# Shaping a nanobody against tRNA pseudouridine synthase B

The surface this nanobody covers on tRNA pseudouridine synthase B, from candidate-phyla bacteria, brings together the two ends of the target chain. A strand near the N-terminus lies beside helices and loops, several from the C-terminal region, in a patch of mixed nonpolar and charged residues.

Target sequence: MDRILLIDKPAGMTSHDVVDRVRRVFETRRVGHAGTLDPFATGLLIVGVGDATKRLQSYVGMDKTYEATARLGATSDTFDPEGVVTATVGAIHELPLRDIERVLDLFRGGYEQKAPLHSAKKVGGKKLYELARKGTATEEMRPTKKVDVSELVVTDYTWPSLSFRVRCSSGTYIRSLADDIGRDLGCGAYLTGLRRSAIGDHRIEDATALEDLSGV

Starting nanobody: DVQLVESGGGLVQPGGSLRLSCAASGFTSSIKAEGWFRQAPGKEREFIGAIGVRSGSTYYAVSEKGRFTISRDNSKNTLYLQMNSLRPEDTAVYYCAAAVIGVTEVPLQSDYDYWGQGTLVTVSS

Co-folded model of the target and the binder:
Amino acid sequence: MDRILLIDKPAGMTSHDVVDRVRRVFETRRVGHAGTLDPFATGLLIVGVGDATKRLQSYVGMDKTYEATARLGATSDTFDPEGVVTATVGAIHELPLRDIERVLDLFRGGYEQKAPLHSAKKVGGKKLYELARKGTATEEMRPTKKVDVSELVVTDYTWPSLSFRVRCSSGTYIRSLADDIGRDLGCGAYLTGLRRSAIGDHRIEDATALEDLSGV
Amino acid sequence: DVQLVESGGGLVQPGGSLRLSCAASGFTSSIKAEGWFRQAPGKEREFIGAIGVRSGSTYYAVSEKGRFTISRDNSKNTLYLQMNSLRPEDTAVYYCAAAVIGVTEVPLQSDYDYWGQGTLVTVSS
Repeated sequence: MDRILLIDKPAGMTSHDVVDRVRRVFETRRVGHAGTLDPFATGLLIVGVGDATKRLQSYVGMDKTYEATARLGATSDTFDPEGVVTATVGAIHELPLRDIERVLDLFRGGYEQKAPLHSAKKVGGKKLYELARKGTATEEMRPTKKVDVSELVVTDYTWPSLSFRVRCSSGTYIRSLADDIGRDLGCGAYLTGLRRSAIGDHRIEDATALEDLSGV
Repeated sequence: DVQLVESGGGLVQPGGSLRLSCAASGFTSSIKAEGWFRQAPGKEREFIGAIGVRSGSTYYAVSEKGRFTISRDNSKNTLYLQMNSLRPEDTAVYYCAAAVIGVTEVPLQSDYDYWGQGTLVTVSS
């Protein structure tokens, strides 16, 4: 069977775990995906089965849309809940929404983004997350890339929780965006929720939940 | 099971317009995507376009963009194909198809689980 699937990845699974589930359901090893989601994230994962795996590259380069939640007033070394979380000293007072909006304006349109230390990017032939786990990764090792941010909208704000929708170019790290927002606000932030709602015009509403996949 | 029944085919002059309908019945809540295909005499079945049932997102074969419009009335479980500026090479049997697994860009017939019997469109000069 040769198929492109829109899968709603649940939290707690890697993108590879989803691929393995699809391999079992479709009884083939010829399965791949178009664009990794972190284990804590949910949402749209495009999966190719059989010869359709040859078409996955056309989805990799598409813009992505995410619904994200950041926790203000604390940081995480991985920029997400799986890291070591440290409360920011002195960050005990609610910031007004207008300050949030002013900082978000720095990112609207795009910016030069550094990849997270805990990422699969390579530096000197080694994966950056491996160096970070050994304690040998430094801030200057984080590779920088210009990213486009065509939409960045606050969807809910109740201190210390900031939720937003972002549409961005391929290769944008929402974990980095949350950390960068917190840094510019002066209170720190890390990503506590992430859901990919679209890849290009392909939307999560049309996806199949992973638990709803069944053999023929 | 899902059943699909096309209608609206017939004879039309070049430059004319025609609207095809595809009524779905049965377990229609299981449908994630629908599409239109056509098969001209002596040719393989070709993809025209598709729609995501929940999102309303539409996708078209490159050659058909601009002349054909896909829409769906979800309250009636009915898929439509509006064809404008018809040409003799549009003569074909037109099929609707439905997928129960979440796919929205599907050029292959094997990605669709249910098929209608087809409706003939003849564009005669």

All structures and binding effects described here are computed, not measured. Residues are numbered sequentially along each chain, without an antibody numbering scheme. Each trial makes one swap in the template, meaning the best design so far, and a swap is carried forward only where stated.

## 1. K to Y at position 32

Binder K32 sits in CDR1 and has no assignable contacts, because the starting design has no reliable placement on the target. If this swap were made, predicted binding would be greatly improved. The variant becomes the template.

Y32 rests against target A207 and T208. Its ring probably offers these small residues a broader, firmer surface than a flexible, charged lysine can.

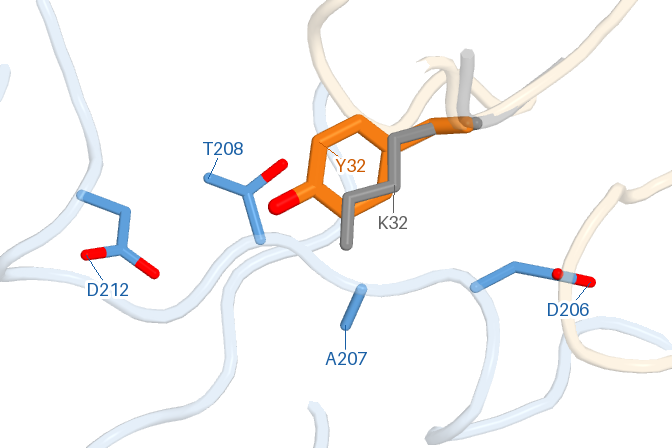
K to Y at position 32, with the old side chain gray, the new one orange, and target D206, A207, T208 and D212 blue. Throughout, dashed lines are the polar contacts of just the one model drawn; the text counts only contacts that most of the models share.

## 2. G to A at position 52

Binder G52, in CDR2, grazes target D206. The alanine variant is predicted to bind about equally well, so the template keeps glycine.

A52 grazes D206 too. There seems to be room for a methyl group, but little for it to gain.

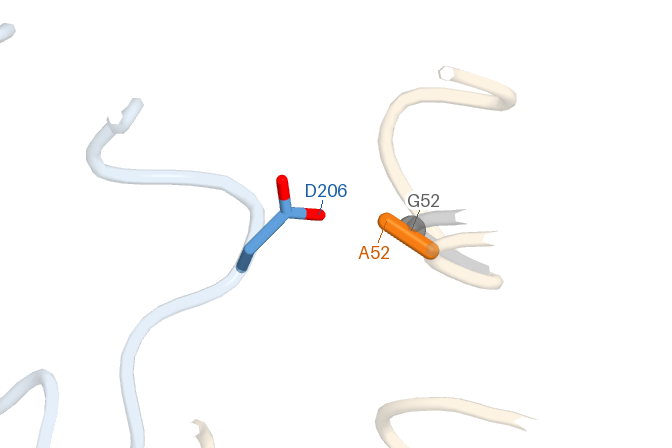
G to A at position 52, with target D206.

## 3. D to W at position 113

Binder D113, in CDR3, forms a salt bridge with target R3. The binder bearing tryptophan is expected to engage the target far less tightly than the template does.

W113 lies against target G215, and the pose shifts. Binder Y32 and E105 gain hydrogen bonds to target D212 and Y59 respectively, while the binder's own Y59 meets target H202. However, binder I101 leaves target F26, and binder G102 and T104 lose their backbone pairing with target L6 and I4. The new contacts apparently cannot replace the original CDR3 arrangement.

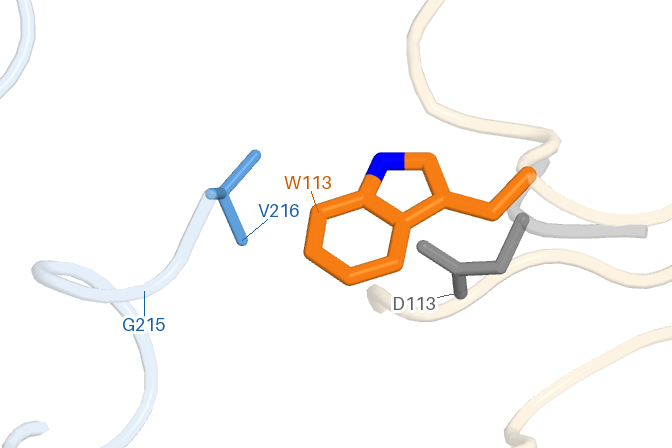
D to W at position 113, with target G215 and V216 and the old binder overlaid on the variant's pose.

## 4. S to G at position 110

Binder S110, in CDR3, lightly touches target D2 and R3. It would seem that glycine leaves predicted affinity lower.

G110 only brushes R3, and binder I101 loses its packing against target L5. Glycine may loosen the loop, disturbing a contact some way along the chain.

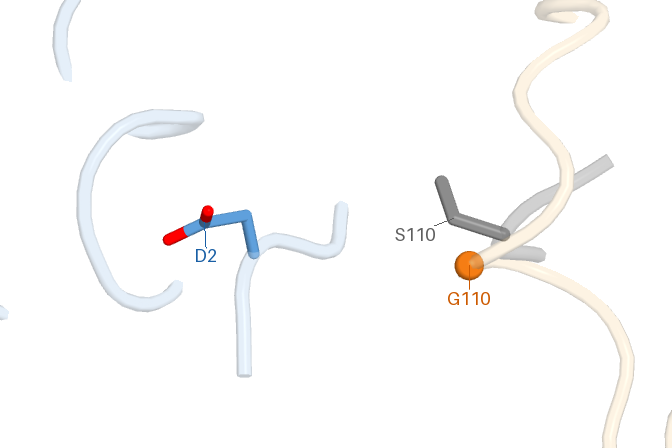
S to G at position 110, with target D2.

## 5. I to P at position 101

Binder I101, in CDR3, nestles against target L5, F26 and L213. Summary for proline here: a large predicted setback.

The variant cannot be placed with confidence. Proline has less reach into this hydrophobic cluster and also restricts the backbone, and either could matter.

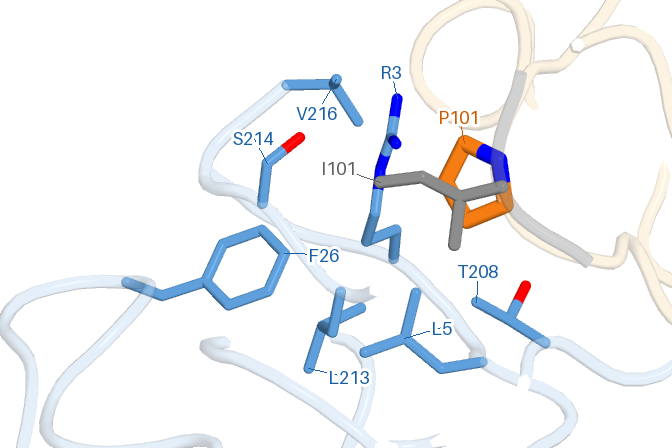
I to P at position 101, with target residues including L5, F26, T208 and L213.

## 6. G to L at position 102

The backbone of binder G102, in CDR3, hydrogen-bonds to target T208 and to the backbone of target L6. If leucine were put here, modelled binding would be severely compromised.

No dependable pose emerges. Backbone pairing draws the chains close together, probably leaving too little room for leucine.

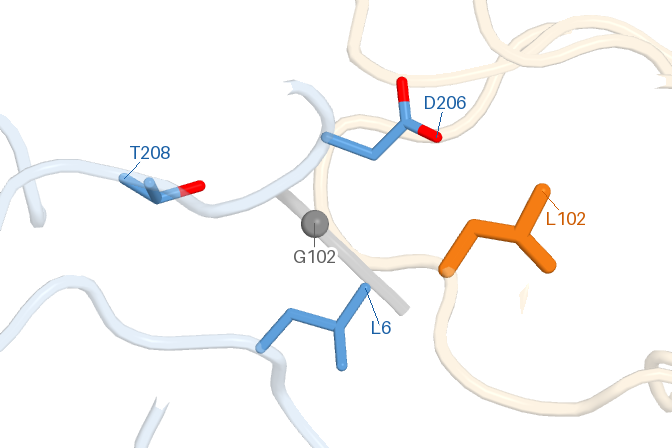
G to L at position 102, overlaid on the template's pose, with target L6, D206 and T208.

## 7. D to L at position 113

Binder D113 pairs its negative charge with target R3. The leucine variant is predicted to bind far worse.

Its position on the target is uncertain. Leucine roughly resembles aspartate in shape but is uncharged, which suggests that losing the charge, and not just adding bulk, also hurts the tryptophan variant.

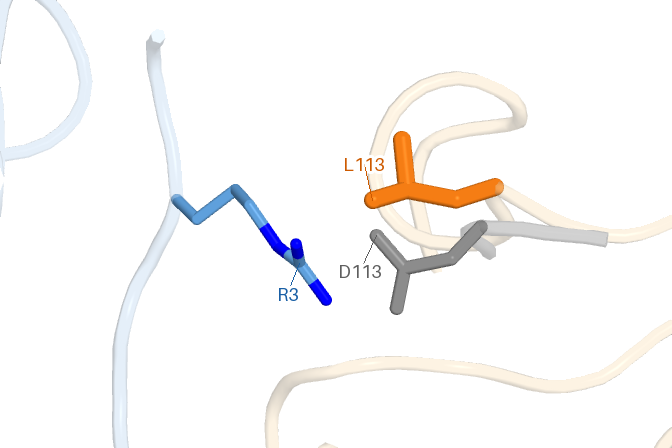
D to L at position 113, overlaid on the template's pose, with target R3.

## 8. L to D at position 108

Binder L108, in CDR3, makes glancing contact with target R55. With aspartate here, the binder is expected to engage the target less tightly than the template does.

D108 finds no lasting partner, and binder I101 no longer packs against target L5. Leucine may help support the loop's shape. Placing an acid near an arginine does not guarantee a salt bridge.

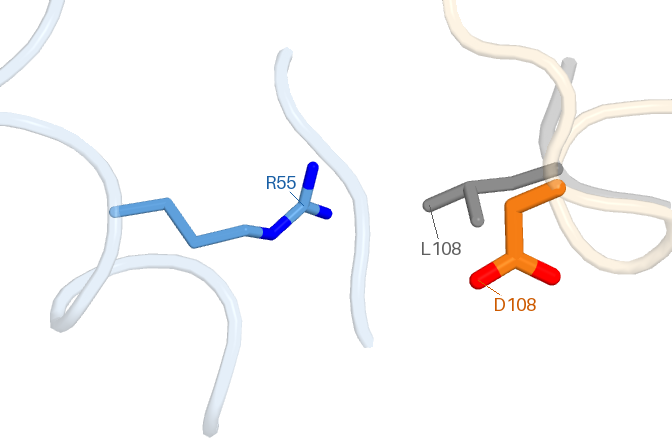
L to D at position 108, with target R55.

## 9. I to E at position 101

Binder I101 sits among the nonpolar side chains of target L5, F26 and L213. Glutamate would seem to leave computed affinity much lower.

No convincing complex forms in the model. Burying a charge in that cluster is probably costly, and together with proline this points to a need for a sizeable hydrophobic side chain.

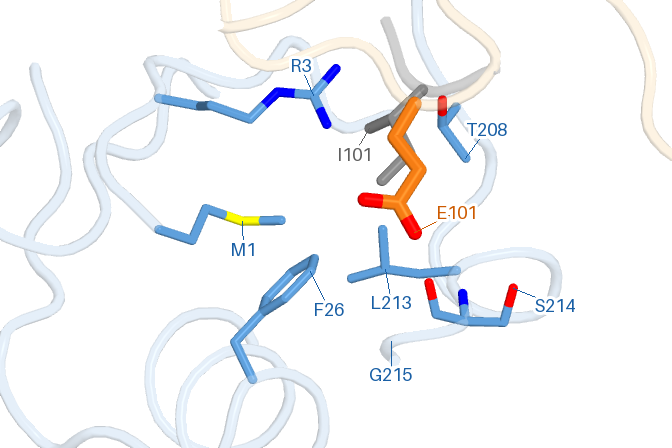
I to E at position 101, overlaid on the template's pose, with target residues including R3, F26, T208 and L213.

## 10. S to F at position 110

Binder S110 lies just within reach of target D2 and R3. Summary for phenylalanine here: a predicted setback.

F110 merely skims R3. Its ring finds nothing substantial to pack against and may be poorly suited to this charged edge of the site.

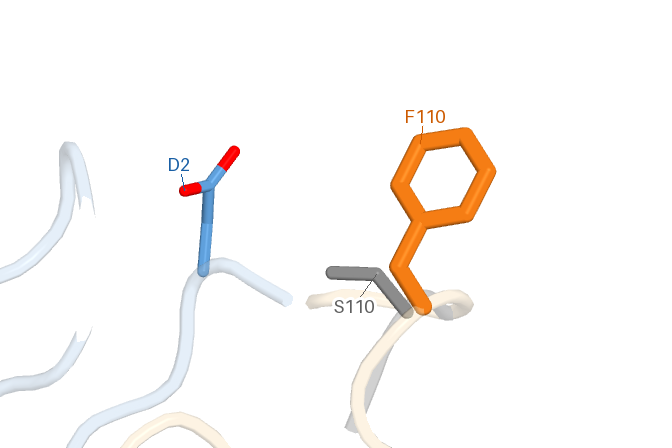
S to F at position 110, with target D2.

## 11. G to Y at position 102

Binder G102 holds target L6 and T208 through its main chain. If tyrosine replaced it, predicted binding would be greatly weakened.

As with leucine, the binder has no reliable placement. Both an aliphatic and an aromatic side chain fare badly, so crowding is a likely cause, although the loop may also need glycine's backbone freedom.

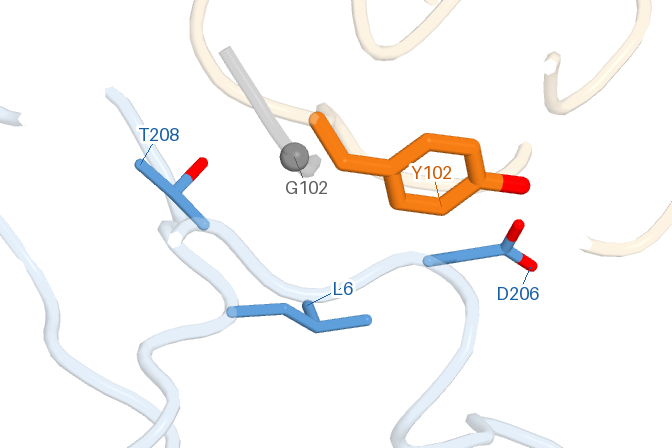
G to Y at position 102, with target L6, D206 and T208.

## 12. Y to G at position 32

Binder Y32 covers target A207 and T208. The glycine variant is modelled as binding far worse.

The pose becomes uncertain, as it is with lysine here. This suggests that tyrosine contributes packing of its own, since simply being rid of lysine is not enough.

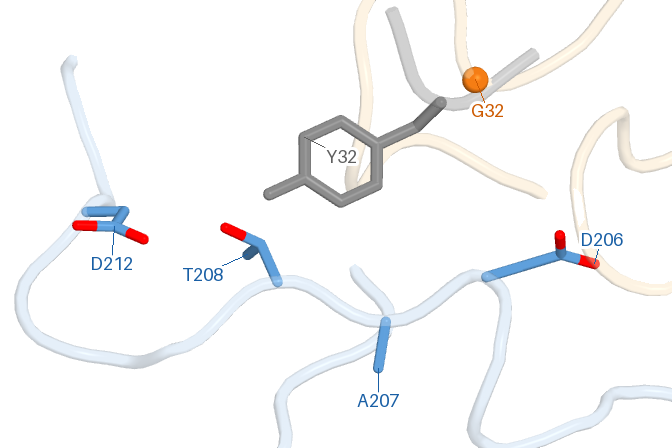
Y to G at position 32, with target D206, A207, T208 and D212.

## 13. S to E at position 110

Binder S110 has only faint contact with target D2 and R3. The binder bearing glutamate is predicted to engage the target more tightly than the template does. It becomes the new template, carrying Y32 and E110.

E110 just touches R3, and binder I101 gains packing against target T208. A negative charge, which neither glycine nor phenylalanine supplies, may be favorable near R3. No salt bridge appears, however, so this explanation is tentative.

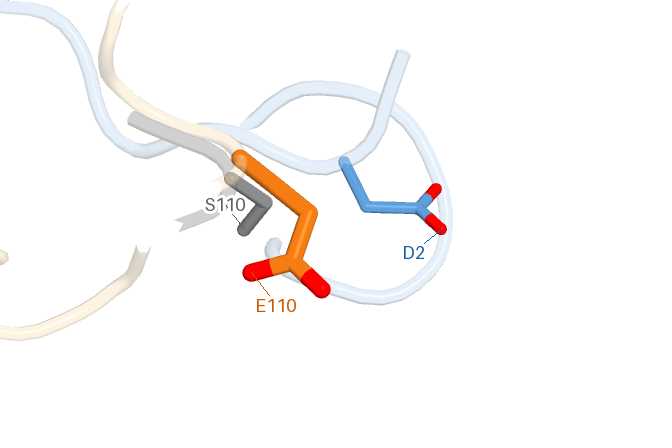
S to E at position 110, with target D2.

## 14. V to T at position 53

Binder V53, in CDR2, brushes target D206. It would seem that threonine leaves predicted affinity lower.

T53 keeps that light touch, and binder E105 gains packing against target R55. The swap trades a methyl group for a hydroxyl, but the contacts do not explain the decline.

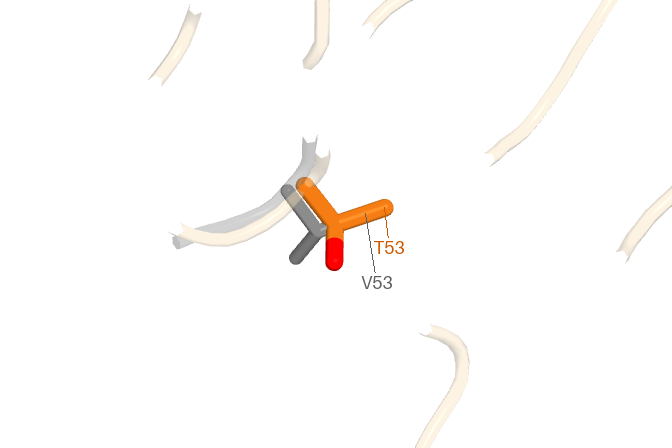
V to T at position 53, with no target residue near enough to be drawn.

## 15. D to A at position 113

In the current template, binder D113 forms its salt bridge with target R3 and also leans on target V216. Summary for alanine here: a large setback in predicted binding.

The variant has no trustworthy pose. Small, medium and large uncharged replacements all fare badly, making the lost salt bridge the likeliest shared cause.

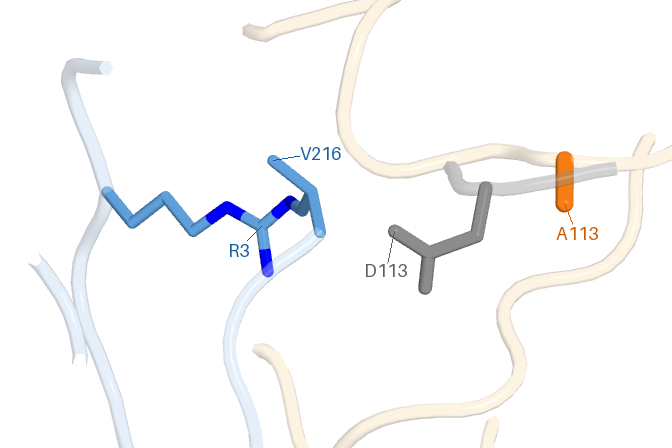
D to A at position 113, with target R3 and V216.

## 16. V to F at position 103

Binder V103, in CDR3, runs lightly along target R3, I4, L5 and L6. If this swap were made, binding would be expected to suffer greatly.

The model settles on no clear pose. Position 103 lies between binder G102 and T104, which both pair with the target strand, so a large ring may push the backbones apart. Light contact need not mean spare room.

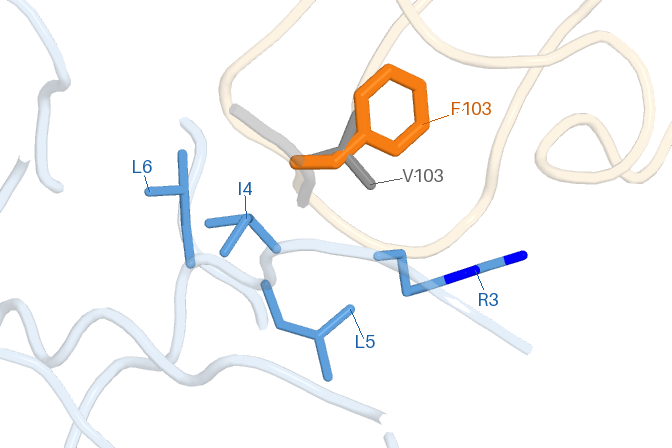
V to F at position 103, with target R3, I4, L5 and L6.

## 17. D to S at position 111

Binder D111, in CDR3, makes a backbone hydrogen bond to target R3. The serine variant is predicted to bind far better, and it becomes the template.

S111 keeps the same bond, so the contacts do not account for the gain. One possibility is that a small neutral residue eases repulsion among binder E110, binder D113 and target D2.

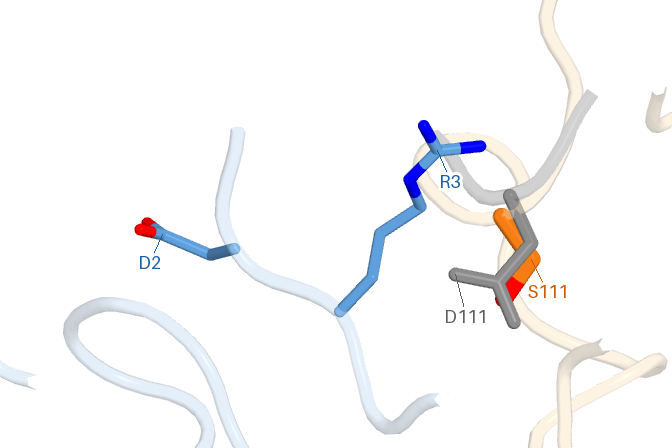
D to S at position 111, with target D2 and R3.

## The best design and what the target wants

The best design carries K to Y at position 32, S to E at position 110 and D to S at position 111. Its interface is confidently modelled, and it is predicted to bind far better than the starting nanobody.

Final sequence: DVQLVESGGGLVQPGGSLRLSCAASGFTSSIYAEGWFRQAPGKEREFIGAIGVRSGSTYYAVSEKGRFTISRDNSKNTLYLQMNSLRPEDTAVYYCAAAVIGVTEVPLQESYDYWGQGTLVTVSS

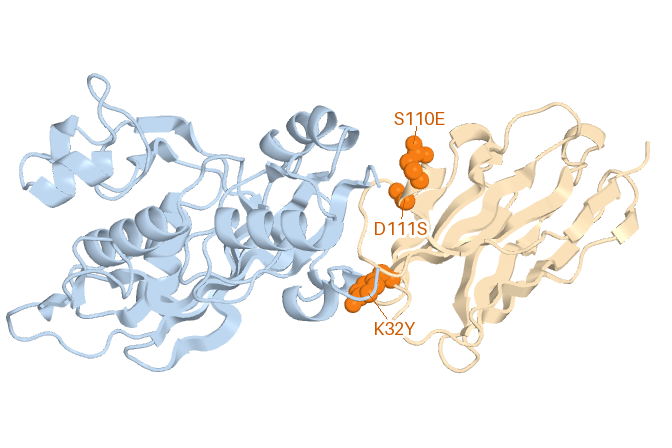
The whole final complex, with the target pale blue, the binder pale orange and the side chains that differ from the start as orange spheres.

The predictions favor a CDR3 that pairs with the target's N-terminal strand, backbone to backbone, through binder G102 and T104. Beside this pairing they favor hydrophobic isoleucine at 101, which in the final design meets target L5, F26, L213 and V216. They also favor aspartate at 113 for target R3 and tyrosine at 32 over target A207 and T208. Near target D2 and R3, the best combination tried is acidic glutamate at 110 with small, neutral serine at 111.

Other contacts appear in the final model but are untested by swaps. Binder T104 packs against target I4, L6, I46, Y59 and H202 and hydrogen-bonds to that tyrosine. Binder E105 lies against target I4 and forms a salt bridge with target R55. In CDR2, binder R54 rests on target E205, while binder S55 meets target R203 and hydrogen-bonds to target D206.

The predictions disfavor bulky side chains at 102 and 103, proline or an acid at 101, loss of the charge at 113 and loss of the ring at 32. Less strongly, they disfavor glycine or phenylalanine at 110, aspartate in place of leucine at 108, and threonine in place of valine at 53.